Scientist: Which surface of the target, 3-oxoacyl-ACP reductase from Pseudomonadota, does this 93-residue minibinder cover? These are the sequences.

Target: MGQLDNQIAFVTGAATGLGRGIALLYAREGADVAILDRNGPGSAQVAEDIEKLGRRSVAIEVDVGDEEAVIAAIADGVQKLGDPDILVNNAGIITVAAMEEMDTKTWDDMLRINLKSVFLCTRAVLPAMRARGYGRIINISSQLAHKGGYGMTHYAAAKAGVIGLTKALAHEVTKDGIAVNAICPGPLDTDMKLPPEWAASKQNDLMIGRQGRVEEIAPTALLLATEAAAFYVGTTFNPNGGDVMI

Starting binder: SRREERREELREFLMEFLEEVMEVFGIESDEEKDKVYDRFDEKLAKNHGDLVVAMMKVLLDLMREHGGSDADDLENLPFFFQSFIDEFERERR

Modelled complex:
Amino acid sequence: MGQLDNQIAFVTGAATGLGRGIALLYAREGADVAILDRNGPGSAQVAEDIEKLGRRSVAIEVDVGDEEAVIAAIADGVQKLGDPDILVNNAGIITVAAMEEMDTKTWDDMLRINLKSVFLCTRAVLPAMRARGYGRIINISSQLAHKGGYGMTHYAAAKAGVIGLTKALAHEVTKDGIAVNAICPGPLDTDMKLPPEWAASKQNDLMIGRQGRVEEIAPTALLLATEAAAFYVGTTFNPNGGDVMI
Amino acid sequence: SRREERREELREFLMEFLEEVMEVFGIESDEEKDKVYDRFDEKLAKNHGDLVVAMMKVLLDLMREHGGSDADDLENLPFFFQSFIDEFERERR
Repeated sequence: MGQLDNQIAFVTGAATGLGRGIALLYAREGADVAILDRNGPGSAQVAEDIEKLGRRSVAIEVDVGDEEAVIAAIADGVQKLGDPDILVNNAGIITVAAMEEMDTKTWDDMLRINLKSVFLCTRAVLPAMRARGYGRIINISSQLAHKGGYGMTHYAAAKAGVIGLTKALAHEVTKDGIAVNAICPGPLDTDMKLPPEWAASKQNDLMIGRQGRVEEIAPTALLLATEAAAFYVGTTFNPNGGDVMI
Repeated sequence: SRREERREELREFLMEFLEEVMEVFGIESDEEKDKVYDRFDEKLAKNHGDLVVAMMKVLLDLMREHGGSDADDLENLPFFFQSFIDEFERERR
């Protein structure tokens, strides 16, 4: 039996990348997992992989920035798996624009997907968590919330907003047995083909001398999902290879 | 001027880099390459001549179209690309 035995987790953005890694780790630790992502085929593959691990799963195709779609998706997950003990808000997009060039659609889409989605999904699951007196909400921010990035004002604003939401929500829900925290990952390595000089340059950007791996972030999301995490209240966890120290 | 000279050096470096990126993604015909260069010129005009932002936008487009990448894979592109450009500028001093 694992650290999340018979718990139910809903993970957004879980078709690929970090969200997929968290979902699979939660399943290995005994959780049933709902996969909420706009990528239907990718979500279905992750749900199948979880079932091969011996746990229940459901893939739910959803735009997490769409209020009606989120309400329906959460209700569907609850009908199929039950009320979540754990919500991971990981879904997000990336775009770049200089401040003076950025149109309002680019700004609005960033905030809608990367920030409003956290509000929508959290609001949808919170009543059941309060009724049970237990919940774990893990919000995926970014180290760019702390340091910013070139052409990334909207991204950094949204991810910093996630941290603010995390802190404020903790005031409302901690006494009800619900813990809310954020993870601010640094850069993660990918298998994407890159020009050789650029690939070599990326290796030297961090104190650790390499980018991180999904399996070096997902364990933080596991710790924060456990009952042992009750004393972690409204704070950030910053696994970033030494790139940002706060 | 020195500023104009530095900008032209950066532009030449970025064009060579874009050729390498196109090669990595299998973009080989003159027609396909011309479309990529047209995209860069369009983004450059829209970004007030900011070569770095224009290139970042082209890279994001190409990686999405040819790399099959998700948001996690692309989140660090502007960060690492700026670091790569800073290294280029140091080496040419």

Colleague: It covers the target loop carrying I94 and V96, the nearby Y150, and the stretch from P187 to D205, including W198. The binder's third and fourth helices make most of the contacts. All structures and binding outcomes here are computed predictions, not measurements.

Scientist: What happens if the binder takes V to G at position 52, Q to K at 82 and E to L at 87?

Colleague: That design is a poorer predicted binder. Originally V52 and Q82 lie against target Y150, and E87 hydrogen-bonds to target S201. The variant has no reliable modelled placement, so the cause is unclear.

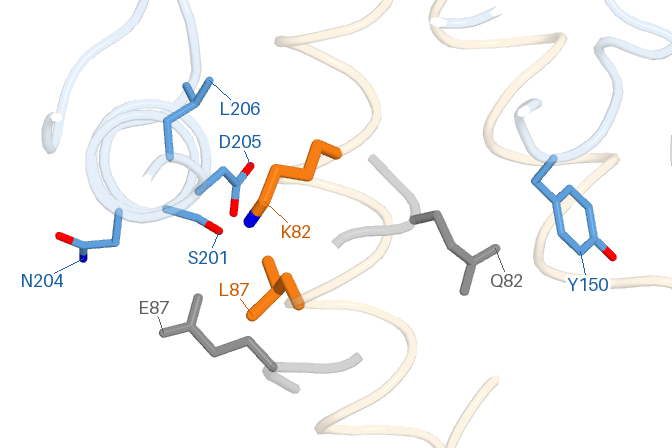
Q to K at 82 and E to L at 87, overlaid on the earlier pose near target Y150 and S201, with old side chains gray, new ones orange and target residues blue. Dashes in these pictures mark polar contacts in a single prediction; a bond that most other predictions lack is treated as absent in the text.

Scientist: And M to A at position 63, R to Y at 64 and F to Y at 80?

Colleague: Again a poorer predicted binder. In the starting design, M63 touches target M192 and W198, R64 hydrogen-bonds to the target's I94 backbone, and F80 meets target P187, K202 and Q211. This placement is also too uncertain to explain the result.

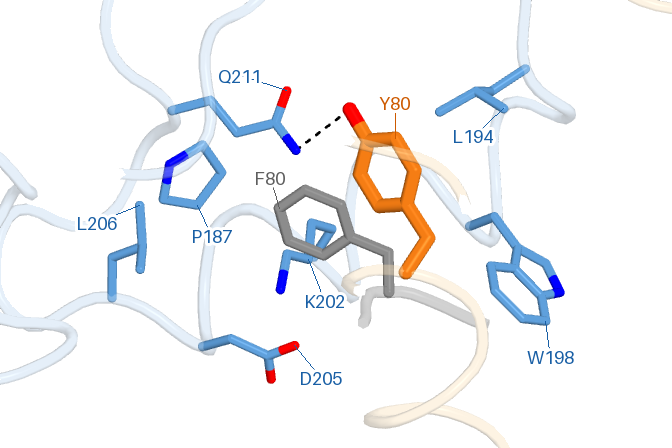
F to Y at 80, with target P187, K202 and Q211.

Scientist: What about F to V at position 80 alone?

Colleague: It is a comparable predicted binder. The smaller side chain keeps target K202 but loses P187 and Q211, suggesting the ring is dispensable. The starting sequence remains the working design.

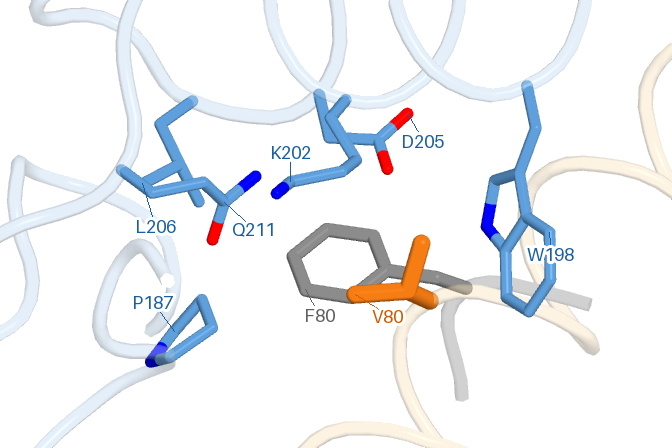
F to V at 80, with target P187, K202 and Q211.

Scientist: Suppose that change comes with V to I at position 52 and F to E at 79?

Colleague: This is a better predicted binder and becomes the working design. Where F79 touched target P187, E79 forms salt bridges with target K147 and K202 and a hydrogen bond to Q143, although target D243 puts a like charge nearby. I52 still meets target Y150, and V80 touches target W198 and K202. An acid between lysines plausibly helps, but its effect isn't isolated.

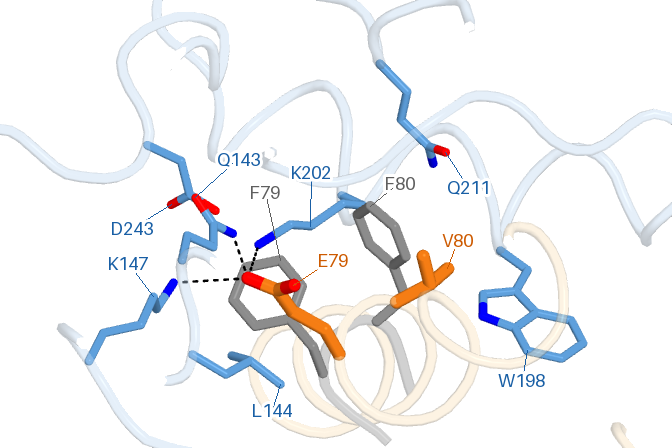
F to E at 79 and F to V at 80, with target Q143, K147, W198 and K202.

Scientist: How about L to M at position 60, D to N at 73 and P to L at 78?

Colleague: Together they make a far better predicted binder, our new working design. M60 extends leucine's contact with target V96 to I94 and T95. N73 keeps target T190 but loses M192. L78 touches target I94, V96 and M152, as proline did, and binder E75 gains a hydrogen bond to target S142. Replacing proline may steady the fourth helix by restoring a backbone hydrogen-bond donor, though the changes share the credit.

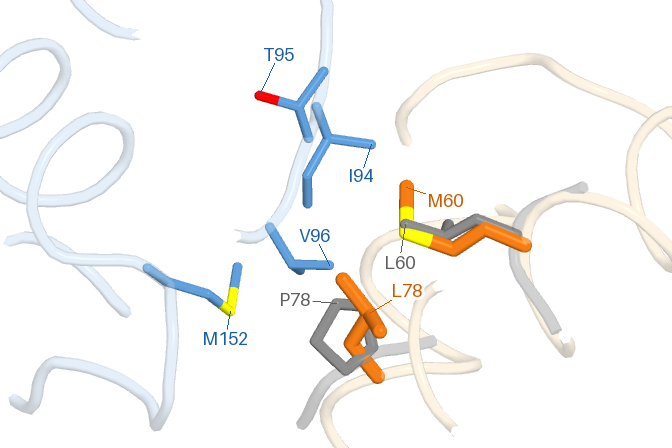
P to L at 78 and L to M at 60, with target I94, T95, V96 and M152.

Scientist: What of V to I at position 53, L to F at 59 and M to H at 60?

Colleague: The result is a far poorer predicted binder. I53 loses target A97, and F59 lacks leucine's contact with target W198. H60 hydrogen-bonds to the target's I94 backbone, which binder R64 releases, but no longer touches target V96. Lost nonpolar packing is a likely cause.

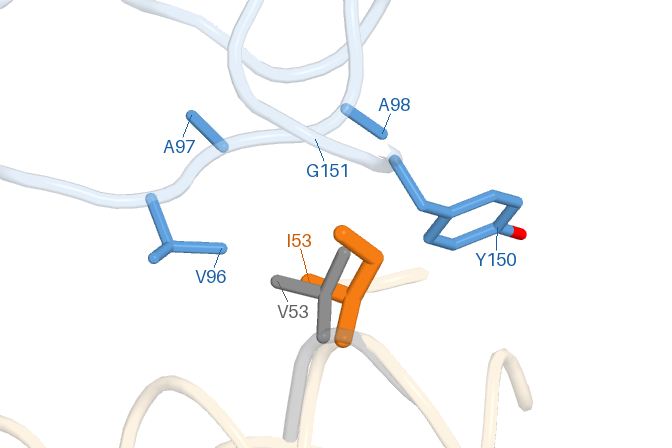
V to I at 53, with target A97, A98 and Y150.

Scientist: And A to V at position 71?

Colleague: That gives a better predicted binder, and we carry it forward. Alanine, in the fourth helix, only grazes target G92 and I94, whereas valine rests against I93 and I94. Its extra methyl groups probably fill space beside those nonpolar side chains.

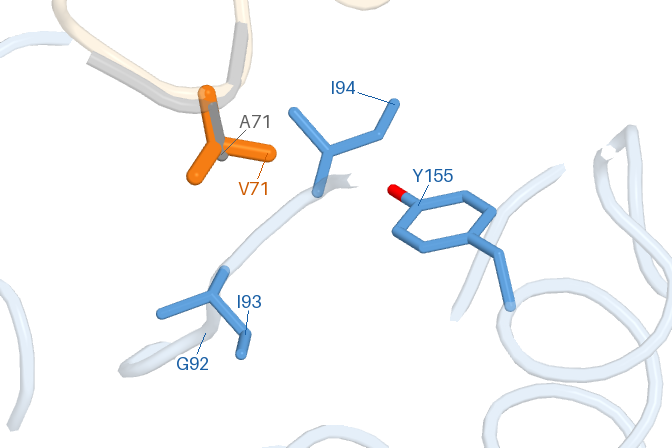
A to V at 71, with target G92, I93 and I94.

Scientist: What does R to V at position 64 do?

Colleague: It leaves a similar predicted binder, so the working design keeps arginine. Valine gives up the hydrogen bond to the target's I94 backbone and finds no lasting partner, which suggests that bond contributes little.

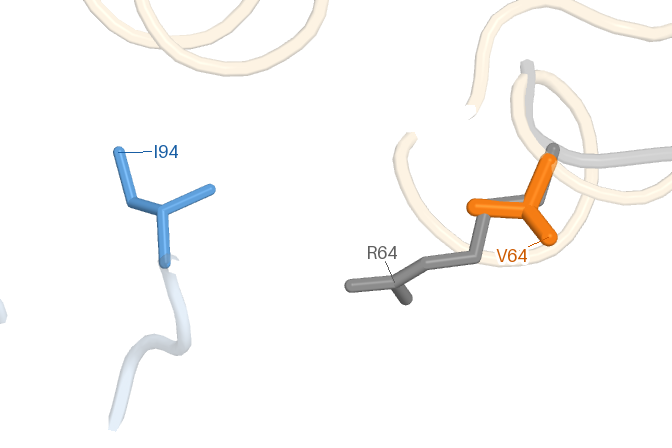
R to V at 64, with target I94.

Scientist: How do E to Q at position 75, E to Q at 79 and V to I at 80 fare?

Colleague: They make a poorer predicted binder. Q75 keeps the hydrogen bonds to target S142 and Y155. Q79 still bonds to target Q143 but, being neutral, loses the salt bridges to K147 and K202, while I80 loses target L194. The missing charge at 79 is a plausible explanation, though not an isolated one.

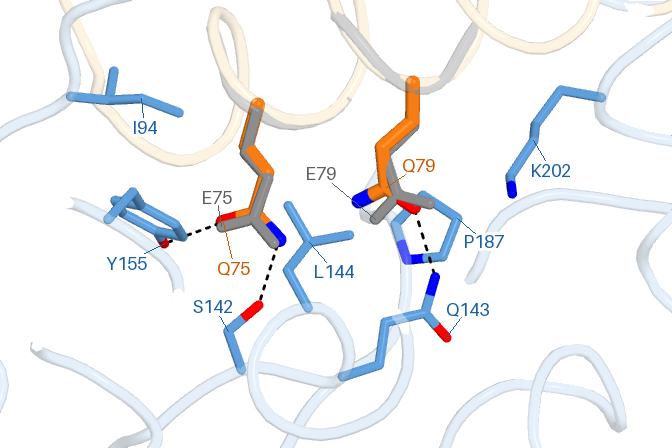
E to Q at 79 and 75, with target S142, Q143, Y155 and K202.

Scientist: In the first helix, what about V to S at position 24?

Colleague: It is about as good a predicted binder. Valine leans on target K193 and P195, while serine merely brushes them, so this packing seems optional. Valine stays.

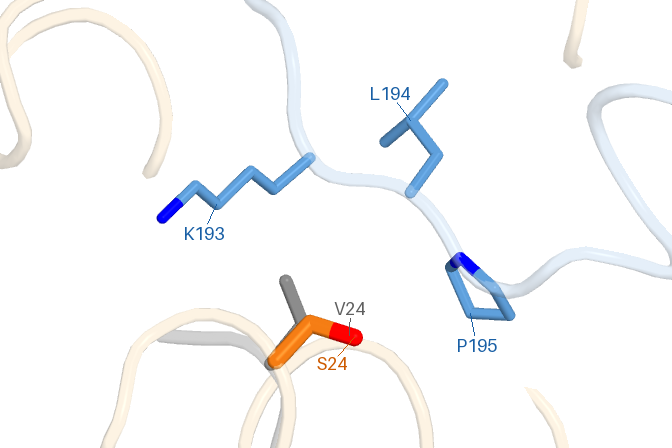
V to S at 24, with target K193, L194 and P195.

Scientist: And E to D at position 20, M to G at 63 and E to D at 75?

Colleague: That combination is a poorer predicted binder. D20 stays near target P195 and E197, but G63 scarcely reaches target M192. D75 keeps its charge yet loses target L144 and the hydrogen bonds to S142 and Y155, probably because it is too short. Glycine may also loosen the third helix.

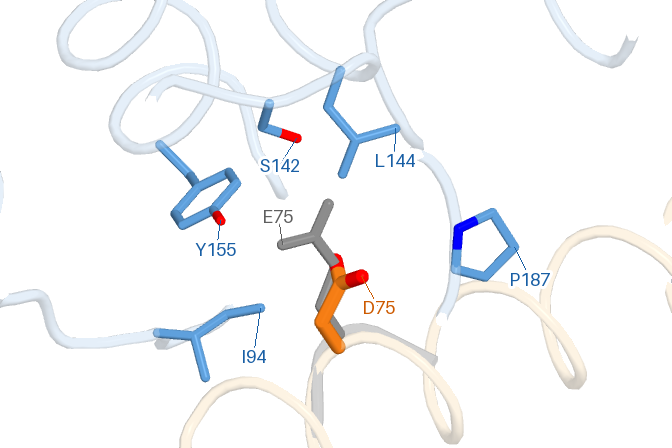
E to D at 75, with target S142, L144 and Y155.

Scientist: What if V to S at position 24 joins K to Q at 57 and G to L at 68?

Colleague: We get a comparable predicted binder and keep the working design. S24 skims target K193, Q57 trades packing on target V96 for a hydrogen bond to its backbone, and L68, in a loop, only grazes target D191 and M192.

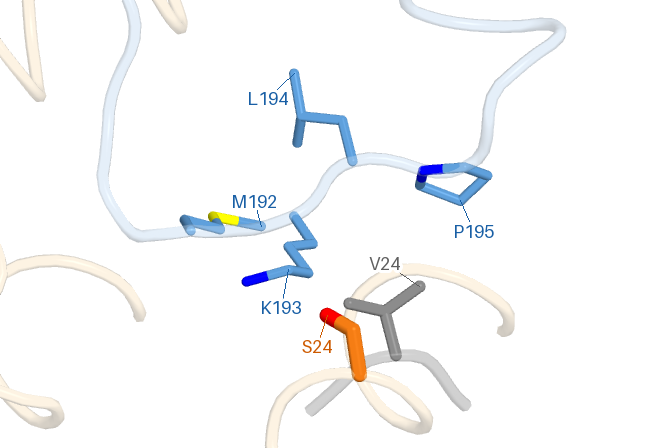
V to S at 24, with target K193 and P195.

Scientist: Or V to M at position 21, V to S at 24 and F to Q at 25?

Colleague: This too is a similar predicted binder, and is not carried forward. M21 adds target L194 to its W198 contact, and S24 and Q25 hydrogen-bond to the target's K193 backbone. Such bonds may only replace ones made with water.

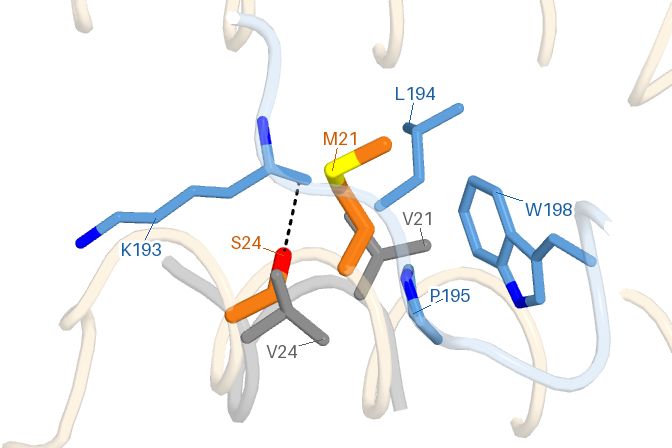
V to S at 24 and V to M at 21, with target K193, L194 and W198.

Scientist: What about L to Y at position 59?

Colleague: Tyrosine makes it a poorer predicted binder. It loses leucine's packing on target W198 and only brushes K193, L194 and P195, while binder M56 loses target Y150. Phenylalanine also missed W198, so a ring seems to fit badly here.

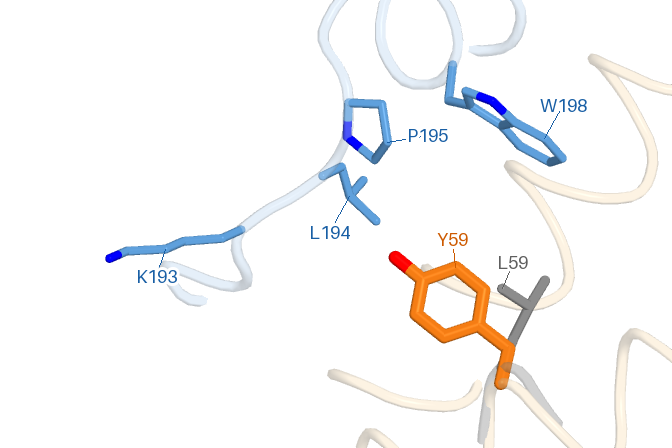
L to Y at 59, with target K193, L194, P195 and W198.

Scientist: And E to P at position 20, E to F at 75 and F to Y at 84?

Colleague: The design is a poorer predicted binder. F75 adds packing on target P187 but cannot hydrogen-bond to S142 or Y155. Y84 loses target E197 and W198, and P20 hardly touches target P195 and may distort the first helix. Any of these could contribute.

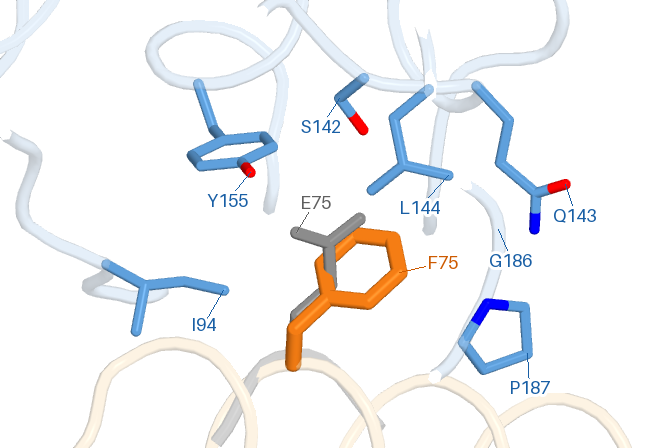
E to F at 75, with target S142, Y155 and P187.

Scientist: How does E to M at position 87 turn out?

Colleague: It is an equivalent predicted binder, so glutamate stays. Methionine lies against target S201 instead of hydrogen-bonding to it, and binder S83 takes up bonding to S201, perhaps compensating.

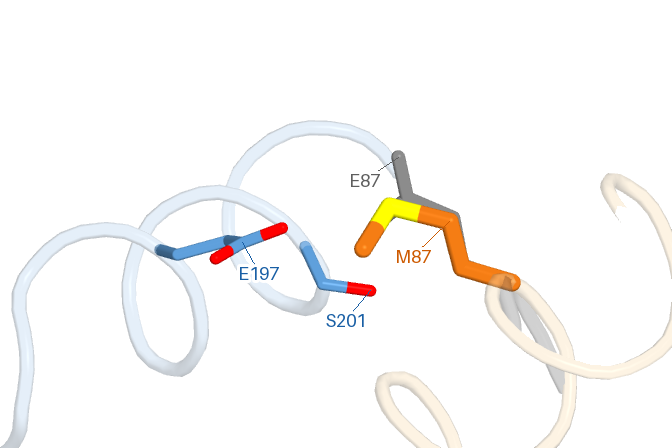
E to M at 87, with target E197 and S201.

Scientist: Which design is best overall?

Colleague: The working design, with I52, M60, V71, N73, L78, E79 and V80. It is a far better predicted binder than the start, with a confidently modelled interface.

Its sequence is: SRREERREELREFLMEFLEEVMEVFGIESDEEKDKVYDRFDEKLAKNHGDLIVAMMKVLMDLMREHGGSDVDNLENLLEVFQSFIDEFERERR

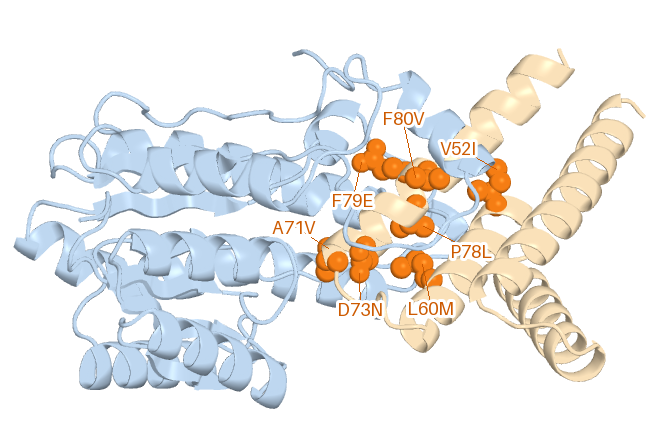
The final complex, with the target pale blue, the binder pale orange and side chains differing from the start as orange spheres.

Scientist: So what does this target want from a binder?

Colleague: The predictions favor nonpolar side chains around the target's I93, I94 and V96, supplied by binder V71, M60 and L78, and leucine at 59 against target W198. They favor glutamate at 79 between target K147 and K202, and a side chain at 75 long and polar enough to bond to target S142 and Y155. Only the preferences at 59 and 71 rest on single changes. Binder positions 24, 64, 80 and 87 tolerate the single substitutions tried. The predictions argue against a ring at 59 and, less directly, against proline at 78, histidine at 60, a neutral residue at 79, and aspartate or phenylalanine at 75.